Tuning a nanobody against a putative quinol monooxygenase

The target is a putative quinol monooxygenase from Pseudomonadota, possibly a single domain of it. The site spans helices, strands and a loop.

Target sequence: MTIVSKIAFFAARRGQEERLGQSLLALVALSRAEAGSLRYEILQDASDHGLWIAVEDWRSIEAYESHMGTEYVRGFLSMVPSLCDGEPDIRTYRKRSTTDSCPALNRQD

Starting nanobody: QLQLVESGGGLVQAGGSMRLSCAASRNIINYEIGWHRQAPGKQRELVAKIYLIHTDYADSVKGRFTISRDNTKNTVYLQMNSLKVEDTAVYYCAAESPFSGKTYWGQGTQVTVSS

In silico complex, binder last:
Amino acid sequence: MTIVSKIAFFAARRGQEERLGQSLLALVALSRAEAGSLRYEILQDASDHGLWIAVEDWRSIEAYESHMGTEYVRGFLSMVPSLCDGEPDIRTYRKRSTTDSCPALNRQD
Amino acid sequence: QLQLVESGGGLVQAGGSMRLSCAASRNIINYEIGWHRQAPGKQRELVAKIYLIHTDYADSVKGRFTISRDNTKNTVYLQMNSLKVEDTAVYYCAAESPFSGKTYWGQGTQVTVSS
Repeated sequence: MTIVSKIAFFAARRGQEERLGQSLLALVALSRAEAGSLRYEILQDASDHGLWIAVEDWRSIEAYESHMGTEYVRGFLSMVPSLCDGEPDIRTYRKRSTTDSCPALNRQD
Repeated sequence: QLQLVESGGGLVQAGGSMRLSCAASRNIINYEIGWHRQAPGKQRELVAKIYLIHTDYADSVKGRFTISRDNTKNTVYLQMNSLKVEDTAVYYCAAESPFSGKTYWGQGTQVTVSS
């Protein structure tokens, strides 16, 4: 099975910056609970607080399709026209680095 | 705002091949993309659709037409082989947004299959 990596870019409508953020953050626990989820992180641009991203890794394309079909994701998508300036940009990536090859990680006891 | 532009249509003899292209103005990887066609005096009908890895075809074109995409070019293709006179129609590209449910349509490209 091939891991599917996604980065989704969201631009908030003026005045909806925090509401967009709250809606995205509400997805985290549910998304991570899906059996096919390997990574689900929400980031906010440090300079432009209206810009948000979701960084996602899924075990397979079928896992991603299952995620996109859940009631909680469909509920979020239904709010996008009111929360976002334009439609989100979802891009697919192939992960080329590994997280297990960093020997410099120190145990900070 | 998504814009779609079809190209590649024209005149072709029955039994021939033709490839249509649909260029999108932005990333459409998560959109459901379809080719539809409308012959004179007939209702517009779905010909082929693609969503992620899944494709589906109208029975009348199965085995002859292939939908595909090139995500680096934001482009969807319809390869049409073994063309028949009844394939003559205006072919439209459509993209359905997963965010709003809105369908964006291209302007269409004429395909004429001569005997």

On the target, the helices contribute residues including Tyr64, Glu65, Met68, Arg74 and Leu77, the strands Lys6, Ile90 and Thr92, and the loop Glu87 and Pro88. Numbering runs sequentially along each chain and follows no antibody scheme. All structures and outcomes here are computed predictions, not measurements. Each step modifies the incumbent, the best design so far.

Step 1. Binder Asn30 hydrogen-bonds to target Tyr64 and touches Ile90, binder Leu52 lies against target Tyr64 and Glu65, and binder His54 hydrogen-bonds to that glutamate. If the binder carried N30Y, L52F and H54F, would its predicted binding get stronger?

Result: No, it would weaken instead. The variant cannot be placed reliably, so contacts do not explain the loss, and the starting design stays.

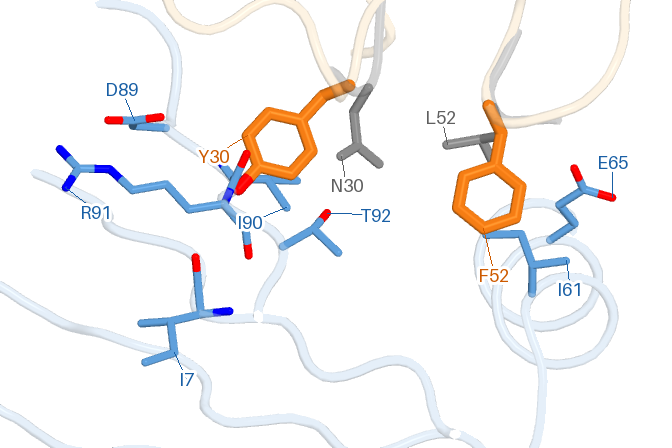
N30Y and L52F overlaid on the earlier pose, with old side chains gray, new ones orange and target residues, including Glu65 and Ile90, blue. The close-ups each come from a single predicted structure, whose polar contacts are dashed; only those that persist from model to model count as bonds in the text.

Step 2. In the binder's CDR2, Leu52 meets target Tyr64 and Glu65, and Ile53 meets target Ile61; Glu96 in CDR3 has no lasting contact. What happens to predicted binding with L52F, I53G and E96L?

Result: It improves, and this becomes the incumbent. Phe52 covers target Ile61, Tyr64 and Glu65, while Gly53 and Leu96 have no steady partners. Elsewhere, binder Arg26 gains a salt bridge to target Asp89, and binder Asn27 loses its hydrogen bond to the target's Ile90 backbone. The broader ring may take over the packing that Ile53 supplied, but no replacement can be credited alone.

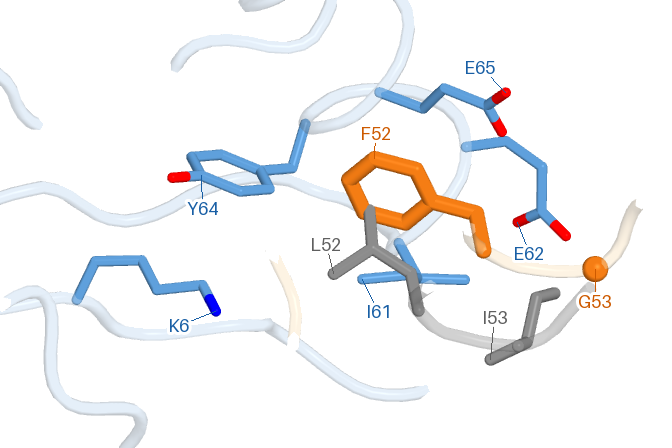
L52F and I53G beside target Ile61, Tyr64 and Glu65.

Step 3. Binder Ile29 grazes target Lys6, Ile61 and Thr92, binder Phe52 rests on the helix around target Tyr64, and binder Ser97 hydrogen-bonds to target Glu87. Is the I29E, F52L, S97N variant predicted to be better, worse or tied?

Result: Worse, by a wide margin. No dependable pose emerges, and the blame cannot be divided among the replacements.

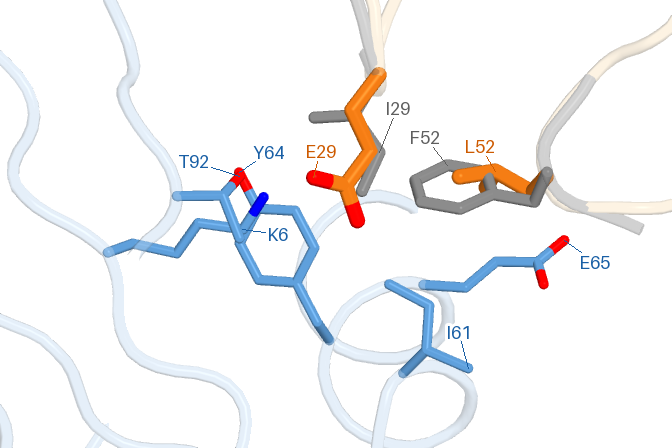
F52L and I29E overlaid on the earlier pose, near target Lys6, Tyr64 and Glu65.

Step 4. Binder Arg26 pairs with target Asp89, binder Asn30 bonds to target Tyr64, and binder Phe99 nestles among target Leu77, Glu87, Pro88 and Ile90. Would the R26K, N30W, F99T variant outcompete the incumbent?

Result: No, it is predicted to lose heavily. Its placement is uncertain, but one possible cause is that threonine is too small and polar for the largely nonpolar patch under Phe99.

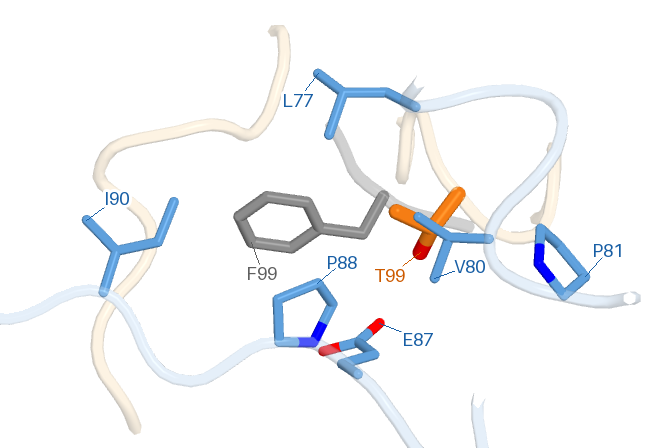
F99T among target Leu77, Pro88 and Ile90.

Step 5. Binder Asn30 and Phe52 both touch target Tyr64, and binder Tyr31 hydrogen-bonds to target Glu87. Do N30Y, Y31F and F52L favor binding or disfavor it?

Result: They strongly disfavor it in the prediction, leaving the pose unresolved. Removing the Tyr31 hydroxyl or the Phe52 ring could contribute, though neither is tested alone.

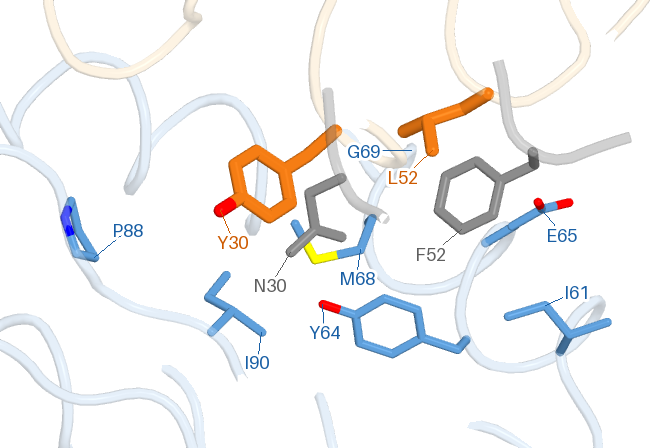
N30Y and F52L near target Tyr64, Met68 and Ile90.

Step 6. Binder Arg26 forms a salt bridge with target Asp89, while binder Tyr51 and Pro98 only brush target Glu65 and Leu77, respectively. With R26K, Y51F and P98H, would predicted binding get stronger?

Result: No, it would weaken sharply. Lysine keeps the charge and phenylalanine the ring, yet the set fares badly, and there is no reliable structure to show why.

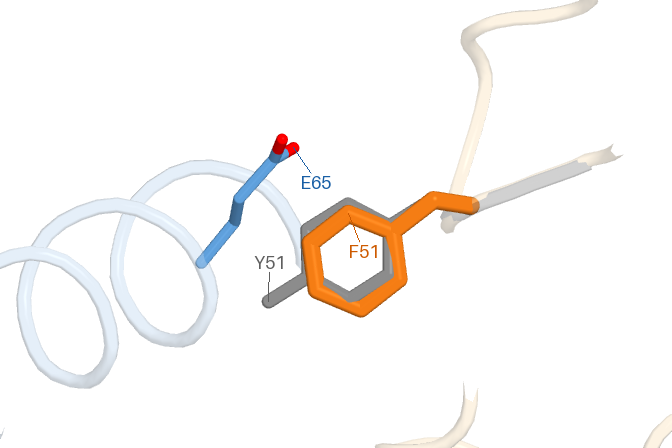
Y51F overlaid on the earlier pose, beside target Glu65.

Step 7. Binder Ile29 and Tyr51 touch the target only lightly, whereas binder Tyr31 bonds to target Glu87. What happens to predicted binding with I29W, Y31E and Y51R?

Result: Binding gets much weaker. The new contacts are unknown, although a glutamate at binder position 31 might be repelled by target Glu87.

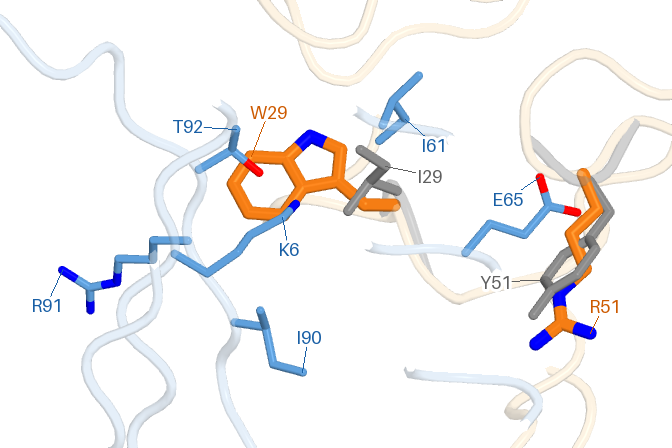
I29W and Y51R overlaid on the earlier pose, near target Lys6, Glu65 and Thr92.

Step 8. Ser97, in the binder's CDR3, hydrogen-bonds to target Glu87. Which tag does the prediction give S97R alone: better, worse or tie?

Result: Worse, and greatly so, with no trustworthy pose. A positive charge near a glutamate looks attractive, but arginine probably cannot fit where the short serine makes its bond.

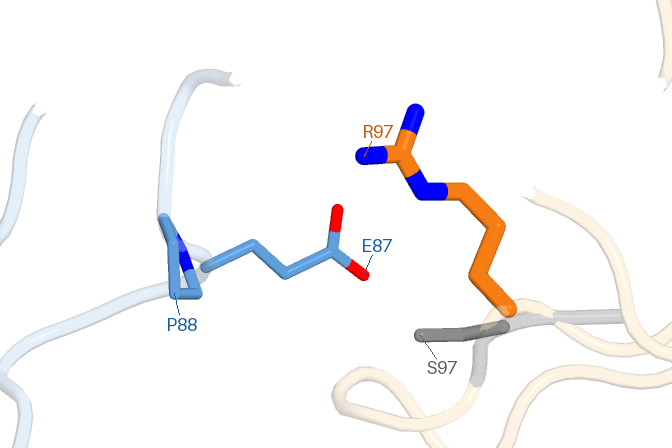
S97R beside target Glu87 and Pro88.

Step 9. The binder's Tyr31, Phe52 and Phe99 engage the target at Glu87, around Tyr64 and around Pro88, respectively. Would the Y31R, F52K, F99I variant outcompete the incumbent?

Result: No, it is expected to fall far behind. Its position on the target is unclear; giving up these aromatic rings together plausibly removes too much packing surface.

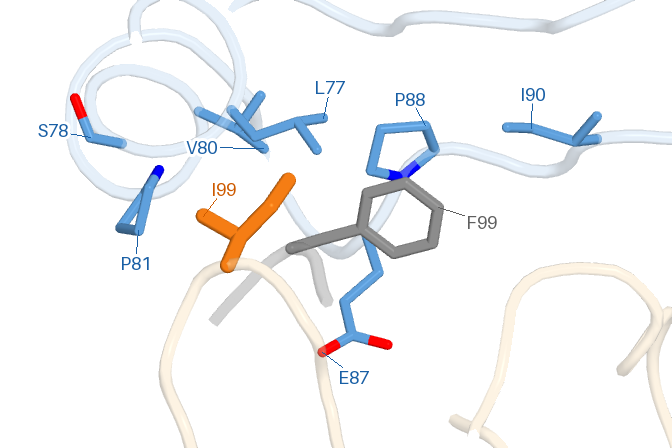
F99I overlaid on the earlier pose, among target Leu77, Val80 and Pro88.

Step 10. Binder Arg26 pairs with target Asp89, and binder Tyr31 and Ser97 bond to target Glu87. Do R26S, Y31R and S97Q favor predicted binding or disfavor it?

Result: They disfavor it severely. Disrupted polar contacts along this acidic stretch are a reasonable guess, with no firm pose to confirm it.

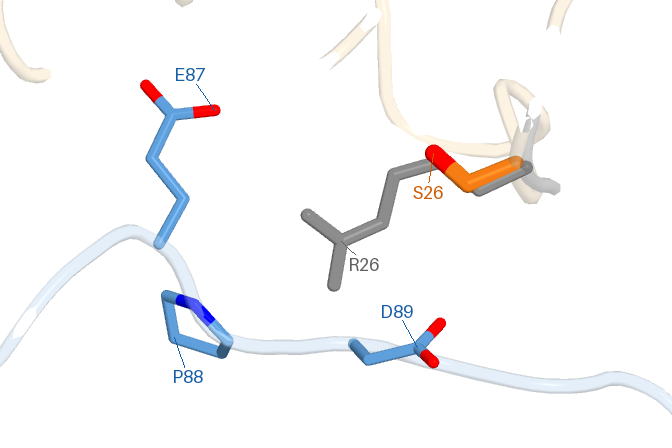
R26S overlaid on the earlier pose, near target Glu87, Pro88 and Asp89.

Step 11. Ile29, in the binder's CDR1, makes only glancing contact with target Lys6, Ile61 and Thr92. If the binder carried I29E alone, would its predicted binding get stronger?

Result: Yes, it would, and the replacement is kept. Glu29 forms a salt bridge with target Lys6 and a hydrogen bond with target Thr92, apparently using polar partners that isoleucine cannot. The loss in step 3 therefore points to F52L, S97N or the combination.

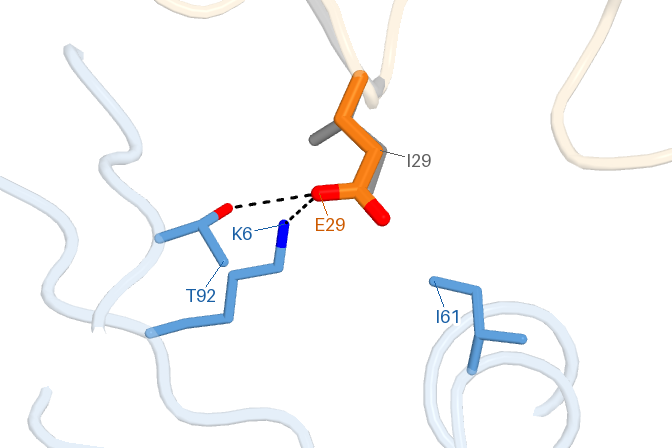
I29E beside target Lys6, Ile61 and Thr92.

Step 12. Binder Tyr51 skims target Glu65, binder Phe52 covers the helix there, and binder Ser97 bonds to target Glu87. What happens to predicted binding with Y51F, F52Q and S97N?

Result: Binding gets far weaker, and no clear arrangement emerges. As in step 3, losing the Phe52 ring or enlarging Ser97 may be costly, but Y51F could also contribute.

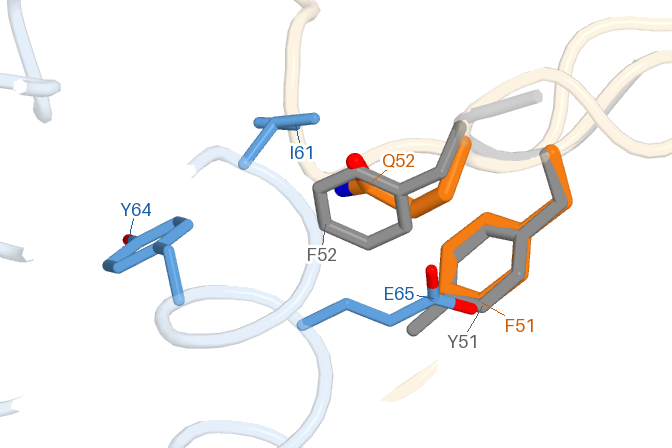
F52Q and Y51F overlaid on the earlier pose, near target Ile61, Tyr64 and Glu65.

Step 13. Binder Glu29 holds target Lys6 and Thr92, while binder Tyr31 and Ser100 hydrogen-bond to target Glu87. Is the E29N, Y31L, S100G variant predicted to be better, worse or tied?

Result: Much worse. The pose is undetermined, but the set removes a charge and hydroxyls that the incumbent uses, which may account for the drop.

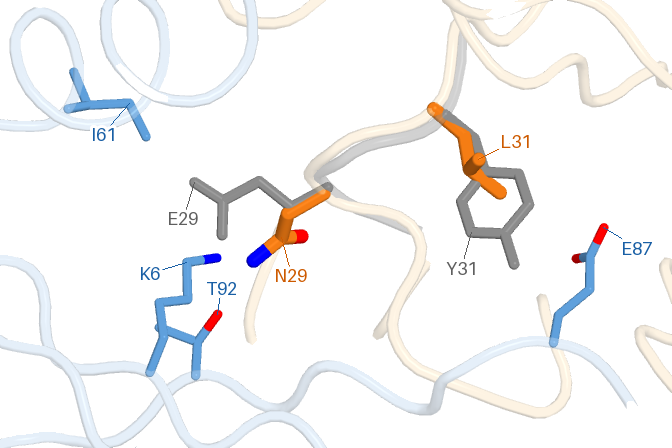
E29N and Y31L overlaid on the earlier pose, near target Lys6, Glu87 and Thr92.

Step 14. Binder Asn30 bonds to and leans on target Tyr64, binder His54 bonds to target Glu65, and binder Pro98 grazes target Leu77. Would the N30Y, H54F, P98V variant outcompete the incumbent?

Result: Yes, it is predicted to, and it becomes the incumbent. Tyr30 hydrogen-bonds to target Lys6 and Tyr64 and lies against target Tyr64, Met68 and Ile90. Phe54 rests on target Glu65 and Gly69, while Val98 still scarcely reaches target Leu77.

The pose shifts, bringing binder Tyr51 against target Met68 and Arg74, with a hydrogen bond to the Met68 backbone. Binder Glu29 and Tyr31 lose their bonds to target Thr92 and Glu87, respectively. Wider aromatic packing may outweigh those losses. Since N30Y and H54F also belong to the losing set in step 1, any benefit seems to depend on the surrounding replacements.

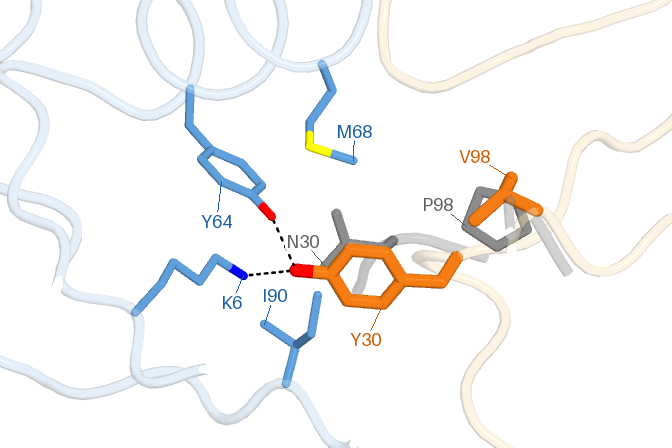
N30Y and P98V with target Lys6, Tyr64, Met68 and Ile90.

Step 15. Binder Glu29 and Tyr30 both engage target Lys6, and binder Tyr30 and Tyr51 both lie against target Met68. Do E29G, Y30N and Y51F favor predicted binding or disfavor it?

Result: They greatly disfavor it. The variant has no convincing placement, perhaps because it gives up a salt bridge, a ring and a backbone hydrogen bond at once.

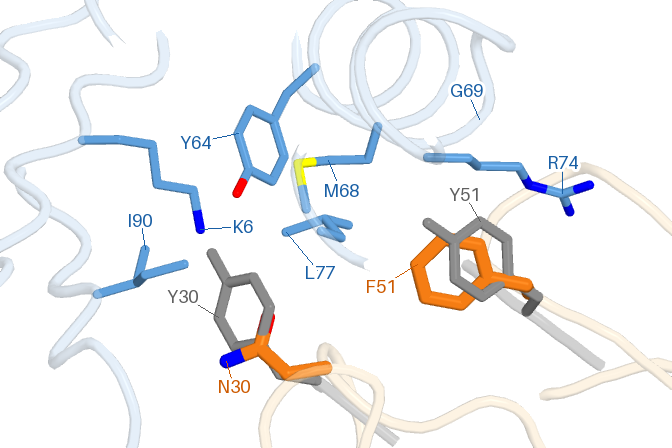
Y51F and Y30N near target Lys6, Tyr64, Met68 and Arg74.

Step 16. Binder Tyr51 sits against target Met68 and Arg74 and hydrogen-bonds to the Met68 backbone. With Y51F alone, would predicted binding get stronger?

Result: No, it would weaken drastically. Phe51 keeps the packing, and binder Phe52 gains contact with target Tyr64, but the backbone bond is gone. The hydroxyl thus appears crucial in this pose, and its loss could be enough to explain step 15.

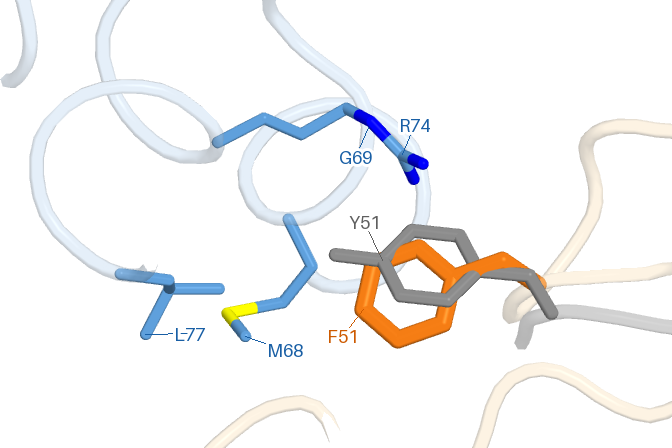
Y51F beside target Met68, Gly69 and Arg74.

Step 17. Binder Glu29 pairs with target Lys6, binder Gly53 hardly meets target Glu65, and binder Ser100 touches and bonds to target Glu87. What happens to predicted binding with E29T, G53R and S100R?

Result: Binding gets weaker, so the incumbent stays. Arg53 forms a salt bridge with target Glu65 and hydrogen bonds to target Ser66 and the Glu62 backbone, while Arg100 pairs with target Glu87. However, Thr29 has no steady partner, and binder Ser97 loses its bond to Glu87. The new pairings may not repay these losses and the cost of immobilizing long side chains.

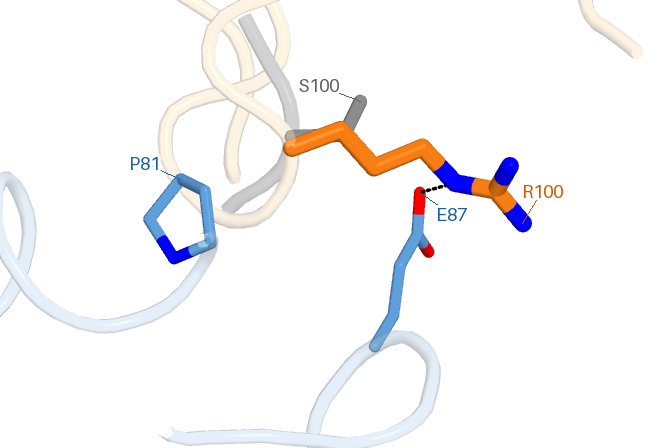
S100R beside target Pro81 and Glu87.

The best design comes from step 14 and carries I29E, N30Y, L52F, I53G, H54F, E96L and P98V. It is predicted to bind far better than the start, with a confidently modelled interface.

Final sequence: QLQLVESGGGLVQAGGSMRLSCAASRNIEYYEIGWHRQAPGKQRELVAKIYFGFTDYADSVKGRFTISRDNTKNTVYLQMNSLKVEDTAVYYCAALSVFSGKTYWGQGTQVTVSS

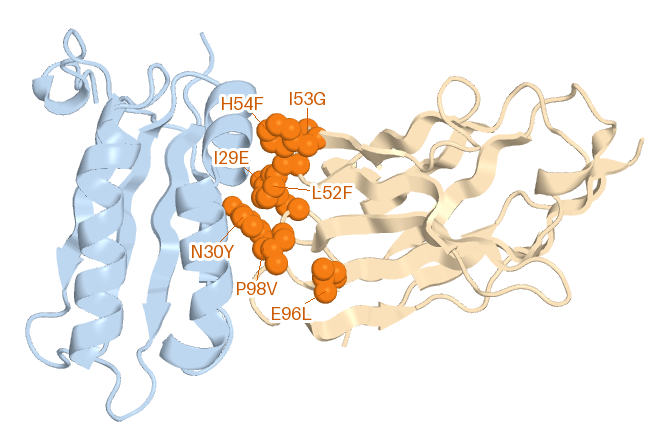
The whole final complex, with the target pale blue, the binder pale orange and side chains that differ from the start as orange spheres.

What does this target want from a binder? The predictions favor an acidic residue at binder position 29 facing target Lys6, a tyrosine at 51 bonding to the target's Met68 backbone, and a small serine at 97 beside target Glu87. Each has support from a single replacement.

Contacts and grouped replacements suggest the rest: binder Tyr30 between target Lys6, Tyr64 and Ile90, binder Phe52 and Phe54 along the helix at target Glu65, binder Phe99 between target Leu77 and Pro88, and binder Ser100 at target Glu87. The predictions argue against removing the Tyr51 hydroxyl or putting arginine at 97 and, less directly, against giving up the rings at 52 and 99. Extra salt bridges do not guarantee better predicted binding when existing contacts are lost along the way.